# Reading a nanobody interface on phosphoribosylglycinamide formyltransferase

The surface this nanobody covers is made of two helical stretches and a neighbouring loop, with hydrophobic side chains lying among charged ones. It belongs to a Sphingomonadales protein annotated as phosphoribosylglycinamide formyltransferase. Every structure and binding outcome here comes from a computer prediction, and none is measured.

Target sequence: MLAQTPVAIVPGDTAESLARRVQFAEHQLYPATLAAFVTRERSPDYLRGRVRELAMALPEADEVVSHGMPCFGIVKGKKFAYFTEDHHGDGKIALLVKISGADEQAALIEMDADRYYRPAYFGDGWVGIRLDLGDTDWDAIGEWLRKSWLAVAPKKLAGLMAVAEDF

Starting nanobody: QVQLQESGGGLVQPGGSLRLSCAASGSIFSNNRMGWYRQTPGNQRELVATISSGGRTNYADSLKGRFTISRENAENTVYLQMNSLKPEDTAIYYCKYLDISRGVSLHMYWGQGTQVTVSS

Backbone model:
């Protein structure tokens, strides 16, 4: 939401639905405001904030910055996600999450190589998910974070999460 | 669950053509990728071609325009047009289906395979 002109941006918005919410027909301002909304979904600060919000909602989640990258892990436990920006010069803004292994990694990349990739130095148990394509499905990202968290969580903690989700 | 039915294989002379078909049925998701792999005895399956539901294609480099993949989404069917066939193209051709439902649930299915034999 913009501080001077409060406008909500929701998943699935089109240029027309954004324009309707702005309401203003002051044409010079409207084109500049619409351009800012479209590019905001690719902004590193916006993307990082969305990832942090979703990751930190998971039980016992903690954030540590390591080598300039936000890392999300379970307190006194394992990491389940990384937010990366130009990781080793790759020019991508992405979320790295745990997956089941090389077969899953290969199938995701085969399905959509523009979005899924093999992150440098993380091995076959991780996958990169690009966030900088302008069409991020944040419900899916939340599910990826939850699955990754479950993959590294102690059994007792994972059991408590399953009970809480049944509400 | 997704079931895949391949057809169109058979015996053909070198230089000939065949068209393979693969029809997908069951729980088909609109955002999917289908294609073909092939396998000779004693070797791993190798990529031939894939096509997304949006029409984006990917081909093995070695096939260099001899093979064309296409699809008809209304019938959930993909086709492989194979031209200028060589004895080296002799293999079992397998249809593959991938989707990622709700952006997170990966599903992968294989067909039973159809034999292509290129021999004089």
């Amino acid at each position: 939401m913009l501080a001077q002109t409060p406008v909500a941006i929701v998943p699935g918005d089109t240029a027309e639905s954004l324009a309707r919410r702005v309401q203003f027909a002051e044409h010079q301002l409207y084109p500049a405001t619409l351009a800012a909304f479209v590019t905001r979904e690719r902004s590193p600060d916006y993307l990082r904030g969305r990832v942090r919000e979703l990751a930190m909602a998971l039980p016992e989640a903690d954030e540590v910055v390591s080598h300039g990258m936000p890392c999300f892990g379970i307190v006194k436990g394992k990491k389940f996600a990384y937010f990366t920006e130009d990781h080793h010069g790759d020019g991508k803004i992405a979320l790295l999450v745990k997956i089941s292994g090389a077969d899953e990694q290969a199938a995701l990349i085969e399905m959509d190589a523009d979005r899924y990739y093999r992150p440098a130095y993380f091995g076959d148990g991780w996958v990169g998910i690009r966030l900088d394509l302008g069409d991020t499905d944040w419900d899916a990202i939340g599910e990826w974070l939850r699955k990754s968290w479950l993959a590294v969580a102690p059994k007792k903690l994972a059991g408590l999460m399953a009970v809480a989700e049944d509400f | 669950q997704v079931q895949l039915q391949e057809s169109g294989g058979g015996l053909v002379q070198p230089g000939g053509s065949l068209r393979l078909s693969c029809a997908a049925s069951g729980s088909i998701f609109s955002n999917n990728r289908m294609g073909w792999y092939r396998q000779t005895p004693g070797n791993q399956r190798e990529l031939v071609a894939t096509i997304s539901s949006g029409g984006r294609t990917n081909y093995a480099d070695s096939l260099k325009g001899r093979f064309t993949i296409s699809r008809e989404n209304a019938e959930n069917t993909v086709y492989l047009q194979m031209n200028s066939l060589k004895p080296e193209d002799t293999a079992i051709y397998y249809c593959k289906y991938l989707d990622i439902s709700r952006g997170v649930s990966l599903h992968m299915y294989w067909g039973q395979g159809t034999q292509v034999t290129v021999s004089s």

Residues are numbered sequentially along each chain, without an antibody numbering scheme. One helical stretch of the target carries Ala107, Leu108, Glu110 and Met111, and the other carries Ala140, Glu143, Trp144 and Lys147. The nanobody's CDR3 loop reaches both. Each candidate mutates the template, meaning the best design so far, and is compared with it.

## 1. D99A and L106V

Problem: In CDR3, Asp99 only grazes target Met111, while Leu106 rests against target Glu104, Ala107 and Leu108. What does trimming both do?

Solution: The pair is predicted to strengthen binding and becomes the template. Ala99 still grazes Met111, and Val106 keeps only Leu108. Binder Leu98 gains target Ala107, while binder Gly103 loses a backbone hydrogen bond to Trp144. Removing a negative charge near an acidic surface may help, though neither mutation is tested alone.

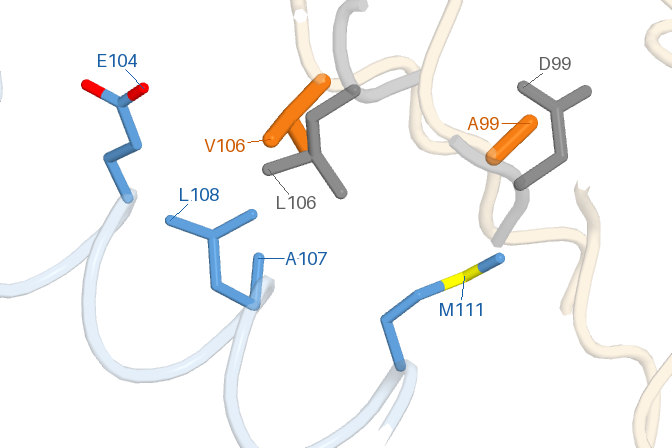
L106V and D99A beside target Glu104, Ala107, Leu108 and Met111, with old side chains gray, new ones orange and target residues blue. Dashes in these pictures mark polar contacts in a single prediction; the description keeps to bonds found in a majority of the models.

## 2. L98R and G103D

Problem: In CDR3, Leu98 packs against target Ala107, Glu110 and Met111, and Gly103 brushes target Glu143 and Lys147. Can both take a charge?

Solution: The candidate ranks far lower, and no reliable pose emerges. Arginine may suit the largely nonpolar contact poorly, or aspartate may repel Glu143.

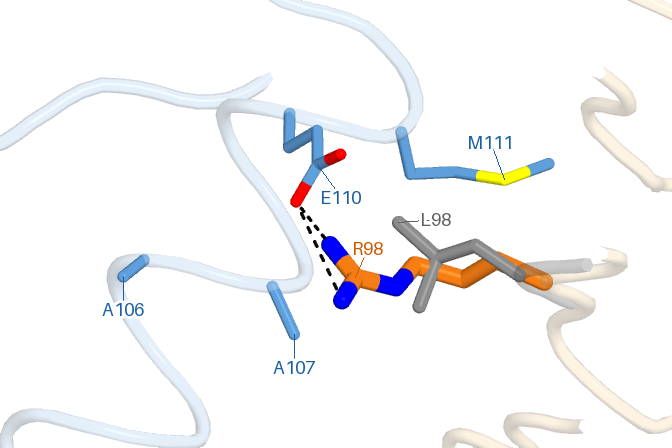
L98R with target Ala107, Glu110 and Met111.

## 3. L98Y and A99D

Problem: Binder Leu98 lies on target Ala107, Glu110 and Met111, and Ala99 skims Met111. How do an aromatic ring and the original aspartate fare?

Solution: They come out far behind in the prediction. The pose is too uncertain to interpret, but extra bulk and the restored charge are both plausible causes.

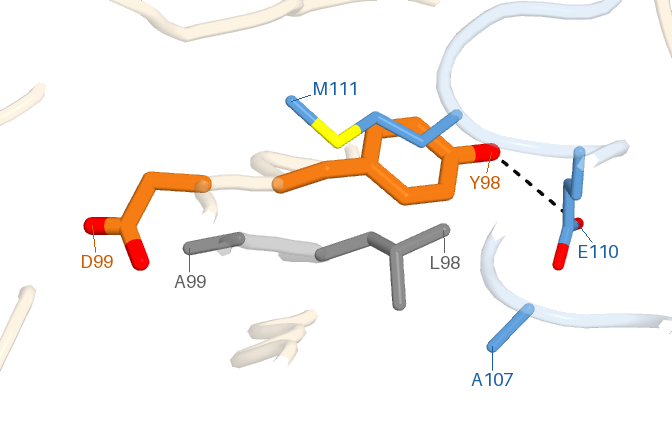
L98Y and A99D near target Ala107, Glu110 and Met111.

## 4. L98Y and V104M

Problem: Tyrosine again replaces binder Leu98 on the Met111 helix. CDR3 Val104 contacts target Ala140, Glu143, Trp144 and Lys147, with a backbone hydrogen bond to Lys147. What if it becomes methionine?

Solution: The combination is predicted to weaken binding greatly. Tyr98 hydrogen-bonds to Glu110 but loses Ala107, and Met104 loses Ala140. Binder Arg33 trades its hydrogen bond to the Glu110 backbone for a salt bridge with Asp112. The larger side chains probably sit less snugly against the two small alanines.

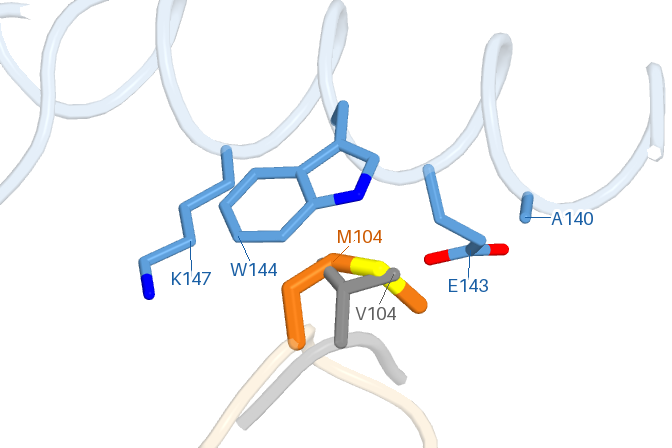
V104M with target Ala140, Glu143, Trp144 and Lys147.

## 5. I100L and G103R

Problem: CDR3 Ile100 touches target Leu108, Met111 and Tyr116, while Gly103 hardly reaches Glu143 and Lys147. What follows from moving one branch point and adding a positive charge?

Solution: This candidate ranks higher and is the new template. Leu100 packs against Leu108 and Trp144, bridging the helices. Arg103 forms a salt bridge with Glu143, though it also approaches the like-charged target Arg146. Either new contact could account for the gain.

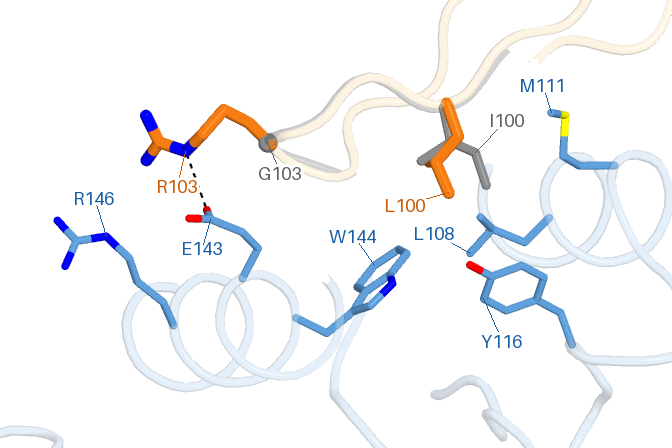
I100L and G103R among target Leu108, Met111, Tyr116, Glu143, Trp144 and Arg146.

## 6. R33K and L98P

Problem: Arg33 in CDR1 hydrogen-bonds to the backbone of target Glu110 and Met111, and binder Leu98 packs on those residues and Ala107. Can lysine and proline stand in?

Solution: The prediction puts them far behind. Lys33 makes neither hydrogen bond, Pro98 retains only Met111, and framework Tyr37 loses its hydrogen bond to Glu110. Lysine keeps the charge but lacks arginine's forked head, and proline may distort the base of CDR3.

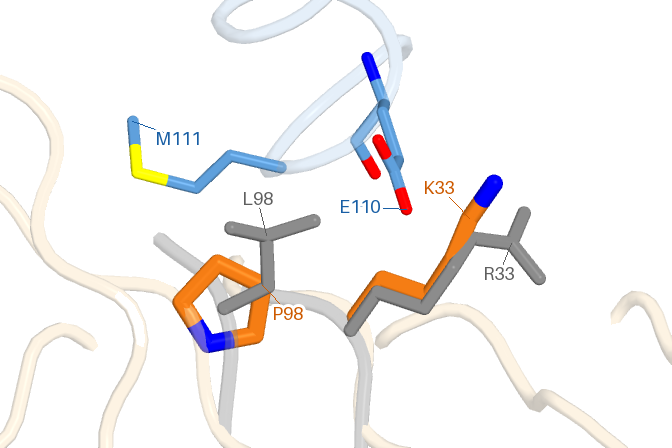
R33K and L98P beside target Glu110 and Met111, with the old binder laid onto the new pose.

## 7. N31S and V104L

Problem: CDR1 Asn31 leans on target Met111, and binder Val104 sits against Ala140, Glu143, Trp144 and Lys147. What happens when the first shrinks and the second grows?

Solution: Predicted binding weakens sharply. Ser31 scarcely reaches Met111, Leu104 stops packing on Ala140 and Lys147, and binder Leu100 loses Trp144. Leucine's shape may unsettle the neighbouring loop, although N31S could also contribute.

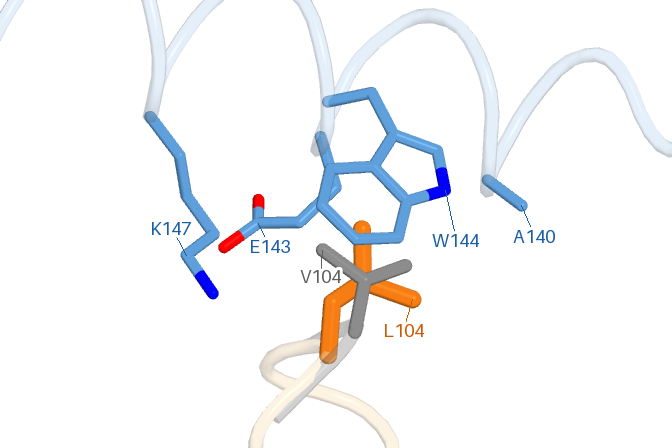
V104L against target Ala140, Glu143, Trp144 and Lys147.

## 8. L98A and R103S

Problem: Binder Leu98 covers target Ala107, Glu110 and Met111, and Arg103 pairs with target Glu143. Will shorter side chains serve?

Solution: The candidate ranks far lower. Ala98 touches only Met111, and Ser103 makes a backbone hydrogen bond to Lys147. The pose shifts, with binder Arg33 leaving Glu110 and Met111 for Asp112 and Asp114. Leu98 may help hold the nanobody in register.

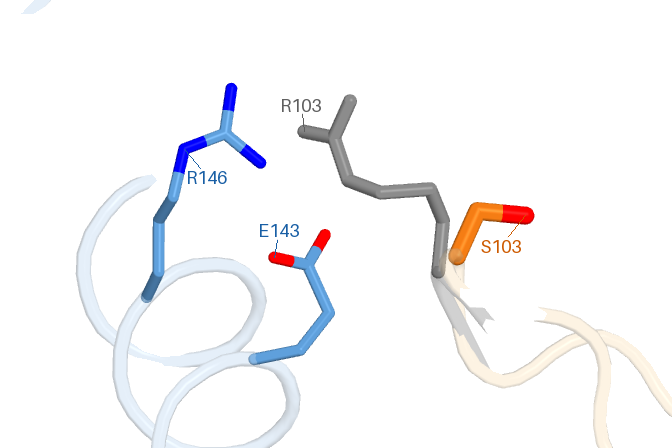
R103S near target Glu143 and Arg146.

## 9. L100A and R103H

Problem: Binder Leu100 spans target Leu108 and Trp144, and Arg103 reaches Glu143. How do alanine and histidine compare?

Solution: They fall far behind in the prediction. Ala100 merely brushes Met111, and His103 finds no lasting contact. Losing the hydrophobic link between the helices is a likely cost, but the salt bridge disappears too.

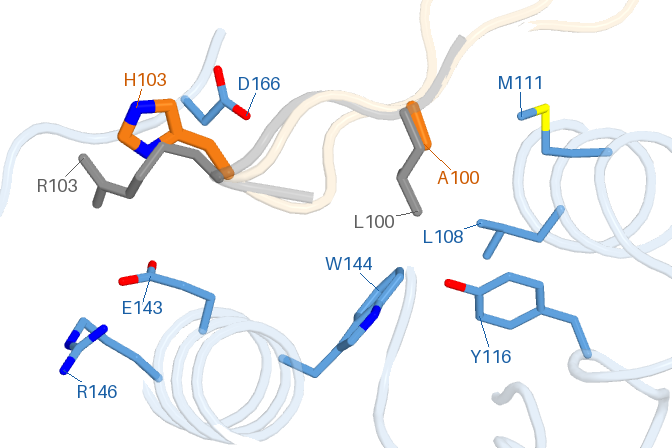
R103H and L100A with target Leu108, Met111, Glu143, Trp144 and Arg146.

## 10. A99D and R103S

Problem: Binder Ala99 is barely in contact with target Met111, and Arg103 is paired with Glu143. What if the loop gains an acid and loses a base?

Solution: This version ranks much lower, without a dependable pose. Both mutations make CDR3 more negative, which may be unwelcome on a surface rich in carboxylates.

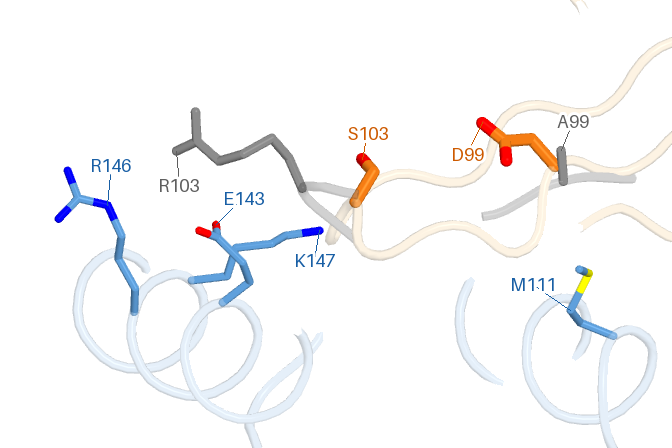
R103S and A99D near target Met111, Glu143, Arg146 and Lys147, with the variant laid onto the template's pose.

## 11. L98P and M108G

Problem: Binder Leu98 packs against target Ala107, Glu110 and Met111, while the binder's Met108, late in CDR3, just grazes Ala107. Can the loop take proline and glycine here?

Solution: The pair is predicted to weaken binding greatly, and the nanobody cannot be placed with confidence. Both residues alter backbone flexibility and remove hydrophobic surface, so the loop may lose its shape.

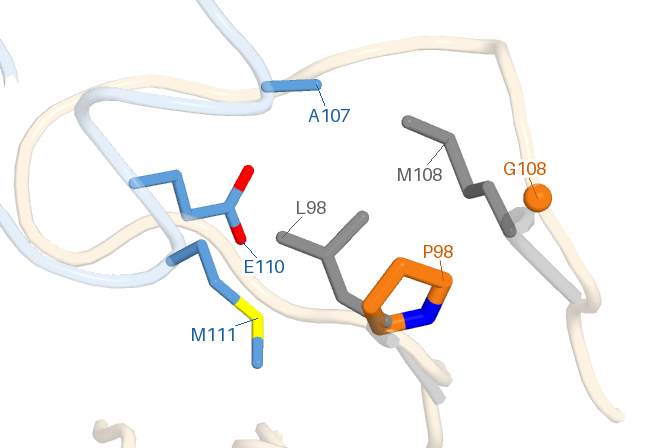
L98P and M108G by target Ala107, Glu110 and Met111, with the variant laid onto the template's pose.

## 12. R103W and S105T

Problem: Binder Arg103 forms a salt bridge with target Glu143, and CDR3 Ser105 lightly touches Lys147. What do tryptophan and threonine change?

Solution: The candidate ranks about level, and the template stays. Trp103 only skims Glu143 and Lys147, and Thr105 remains marginal. The salt bridge appears dispensable, perhaps because nearby target Arg146 offsets its benefit.

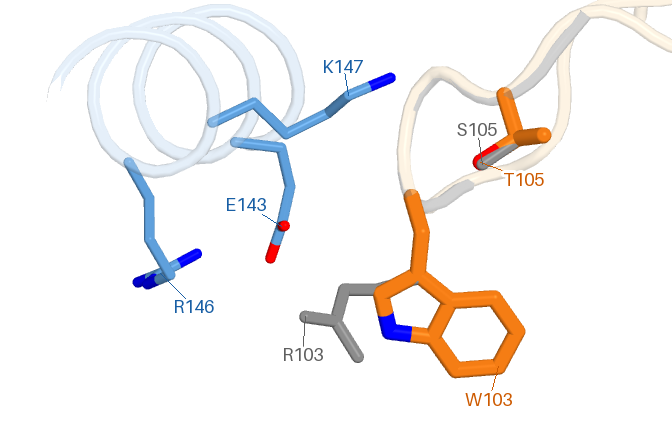
R103W and S105T beside target Glu143, Arg146 and Lys147.

## 13. L100N and V104Y

Problem: Binder Leu100 and Val104 both press on target Trp144, with Leu100 also touching Leu108. Can an amide and an aromatic ring replace them?

Solution: The prediction leaves this candidate far behind, with no trustworthy pose. Asparagine brings polarity to a hydrophobic patch, and tyrosine may be too large for valine's place.

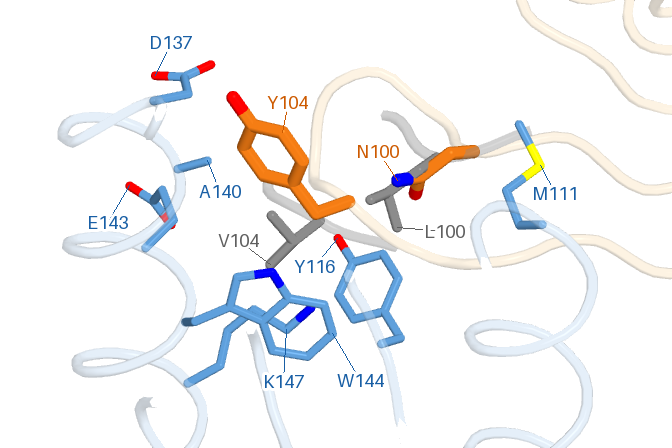
V104Y and L100N among target Met111, Tyr116, Ala140, Glu143, Trp144 and Lys147.

## 14. A99D and V104A

Problem: Binder Ala99 grazes target Met111, and Val104 nestles among Ala140, Glu143, Trp144 and Lys147. How does restoring the aspartate while shortening the valine turn out?

Solution: It ranks far lower. Ala104 keeps the backbone hydrogen bond but no longer packs on Ala140 or Lys147, suggesting an underfilled site. Asp99 makes little contact, so any cost from it is probably electrostatic or conformational.

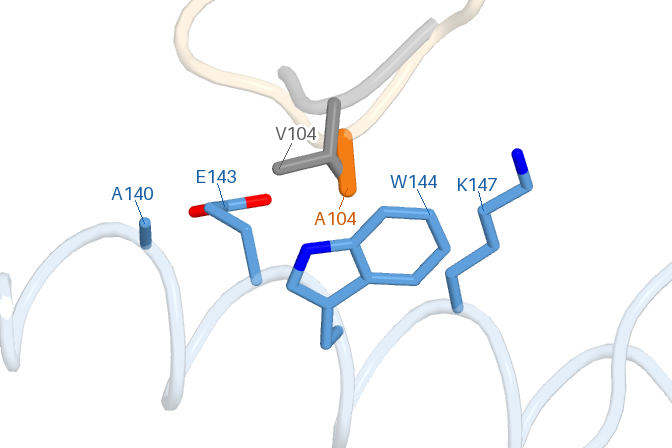
V104A with target Ala140, Glu143, Trp144 and Lys147.

## 15. R103S and V106L

Problem: Binder Arg103 pairs with target Glu143, and Val106 touches Leu108. What do serine and the original leucine do together?

Solution: Predicted binding is essentially unchanged, and the template is kept. Ser103 loses the salt bridge, while Leu106 regains target Glu104 and Ala107. Unless these effects cancel, both positions are tolerant. That points toward D99A and I100L as sources of the earlier gains, and toward L98A and A99D in the losses involving R103S.

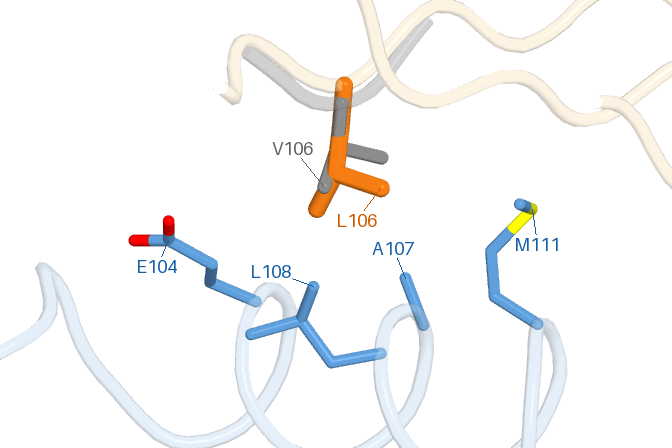
V106L against target Glu104, Ala107, Leu108 and Met111.

## 16. R103S and V104G

Problem: Binder Arg103 reaches target Glu143, and Val104 packs on the same helix from Ala140 to Lys147. What if they become serine and glycine?

Solution: The candidate comes out far behind in the prediction. Ser103 makes only faint contact, and Gly104 retains just the backbone hydrogen bond to Lys147. Since serine is tolerated in candidate 15, the missing valine side chain is the likelier cause.

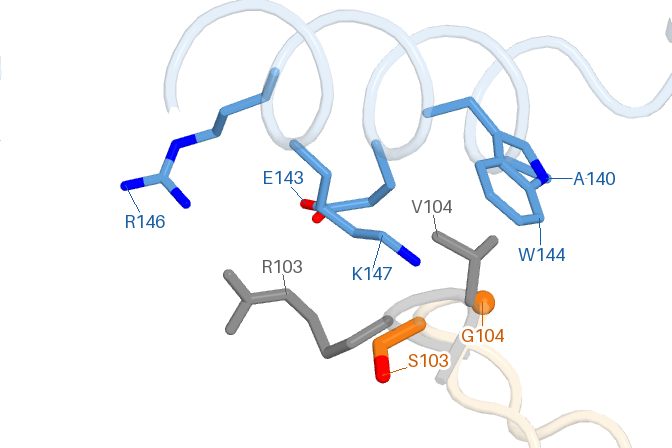
V104G and R103S with target Ala140, Glu143, Trp144, Arg146 and Lys147.

## 17. A99D and V104L

Problem: Binder Ala99 sits at the edge of target Met111, and Val104 contacts Ala140, Glu143, Trp144 and Lys147. How does leucine fare when aspartate accompanies it?

Solution: The pair ranks much lower. Asp99 stays peripheral, Leu104 again loses packing on Ala140 and Lys147, and binder Arg103 loses its salt bridge. Larger and smaller replacements all miss Ala140 wherever a pose is readable, suggesting that shape matters here, though Asp99 may share the blame.

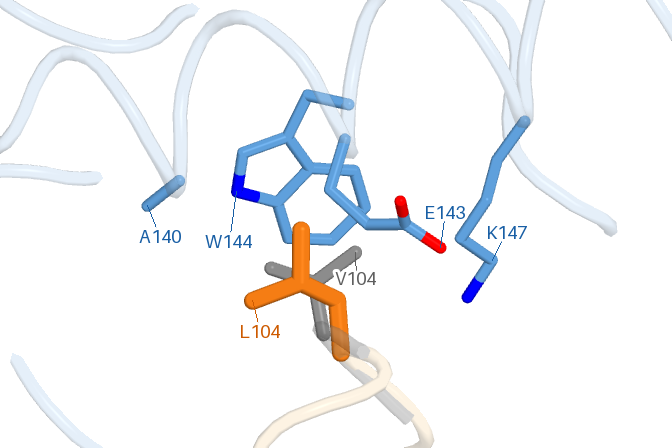
V104L beside target Ala140, Glu143, Trp144 and Lys147.

## 18. L98F and L100R

Problem: Binder Leu98 rests on target Ala107, Glu110 and Met111, and Leu100 on Leu108 and Trp144. Can phenylalanine and arginine take over?

Solution: They are predicted to weaken binding greatly, and the pose is unresolved. The ring may crowd the helix, while arginine would put a charge among hydrophobic residues.

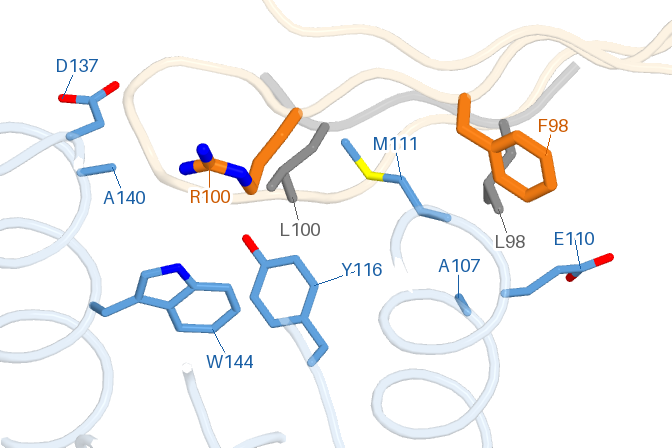
L100R and L98F near target Ala107, Glu110, Met111, Tyr116 and Trp144.

## The resulting design

Candidate 5 is the best overall, carrying D99A, I100L, G103R and L106V. It ranks far higher than the starting nanobody, and its interface is predicted with confidence.

Final sequence: QVQLQESGGGLVQPGGSLRLSCAASGSIFSNNRMGWYRQTPGNQRELVATISSGGRTNYADSLKGRFTISRENAENTVYLQMNSLKPEDTAIYYCKYLALSRRVSVHMYWGQGTQVTVSS

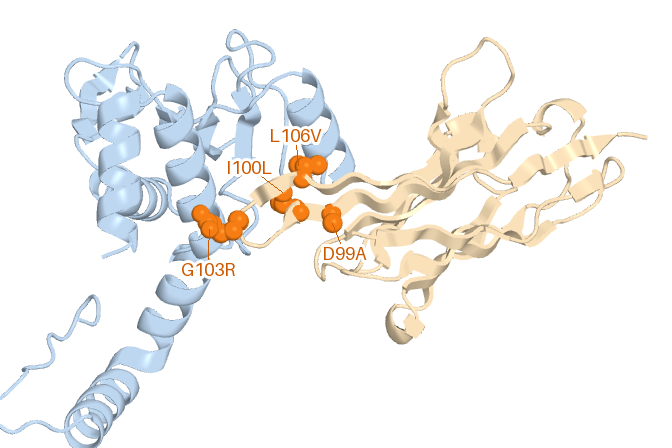
The whole final complex, with the target pale blue, the binder pale orange and side chains that differ from the start as orange spheres.

## What this target wants

The predictions favor medium-sized aliphatic side chains at three CDR3 positions: Leu98 against target Ala107, Glu110 and Met111, Leu100 between Leu108 and Trp144, and Val104 against Ala140, Glu143, Trp144 and Lys147. Because mutations come in pairs, each preference is an inference.

Polar contacts surround this core in the model. Binder Arg33 hydrogen-bonds to the Glu110 and Met111 backbone, Tyr37 and Lys96 engage Glu110, and Arg56 pairs with Asp112 and Asp114. Of these, only Arg33 is varied, and the candidate with lysine there ranks far lower.

There appears to be more freedom at binder position 103 (arginine, serine or tryptophan), 105 (serine or threonine) and 106 (valine or leucine). The predictions argue against adding acidic residues to CDR3, especially in place of Ala99, against shrinking or enlarging Leu98 or Val104, and against small, polar or charged replacements for Leu100.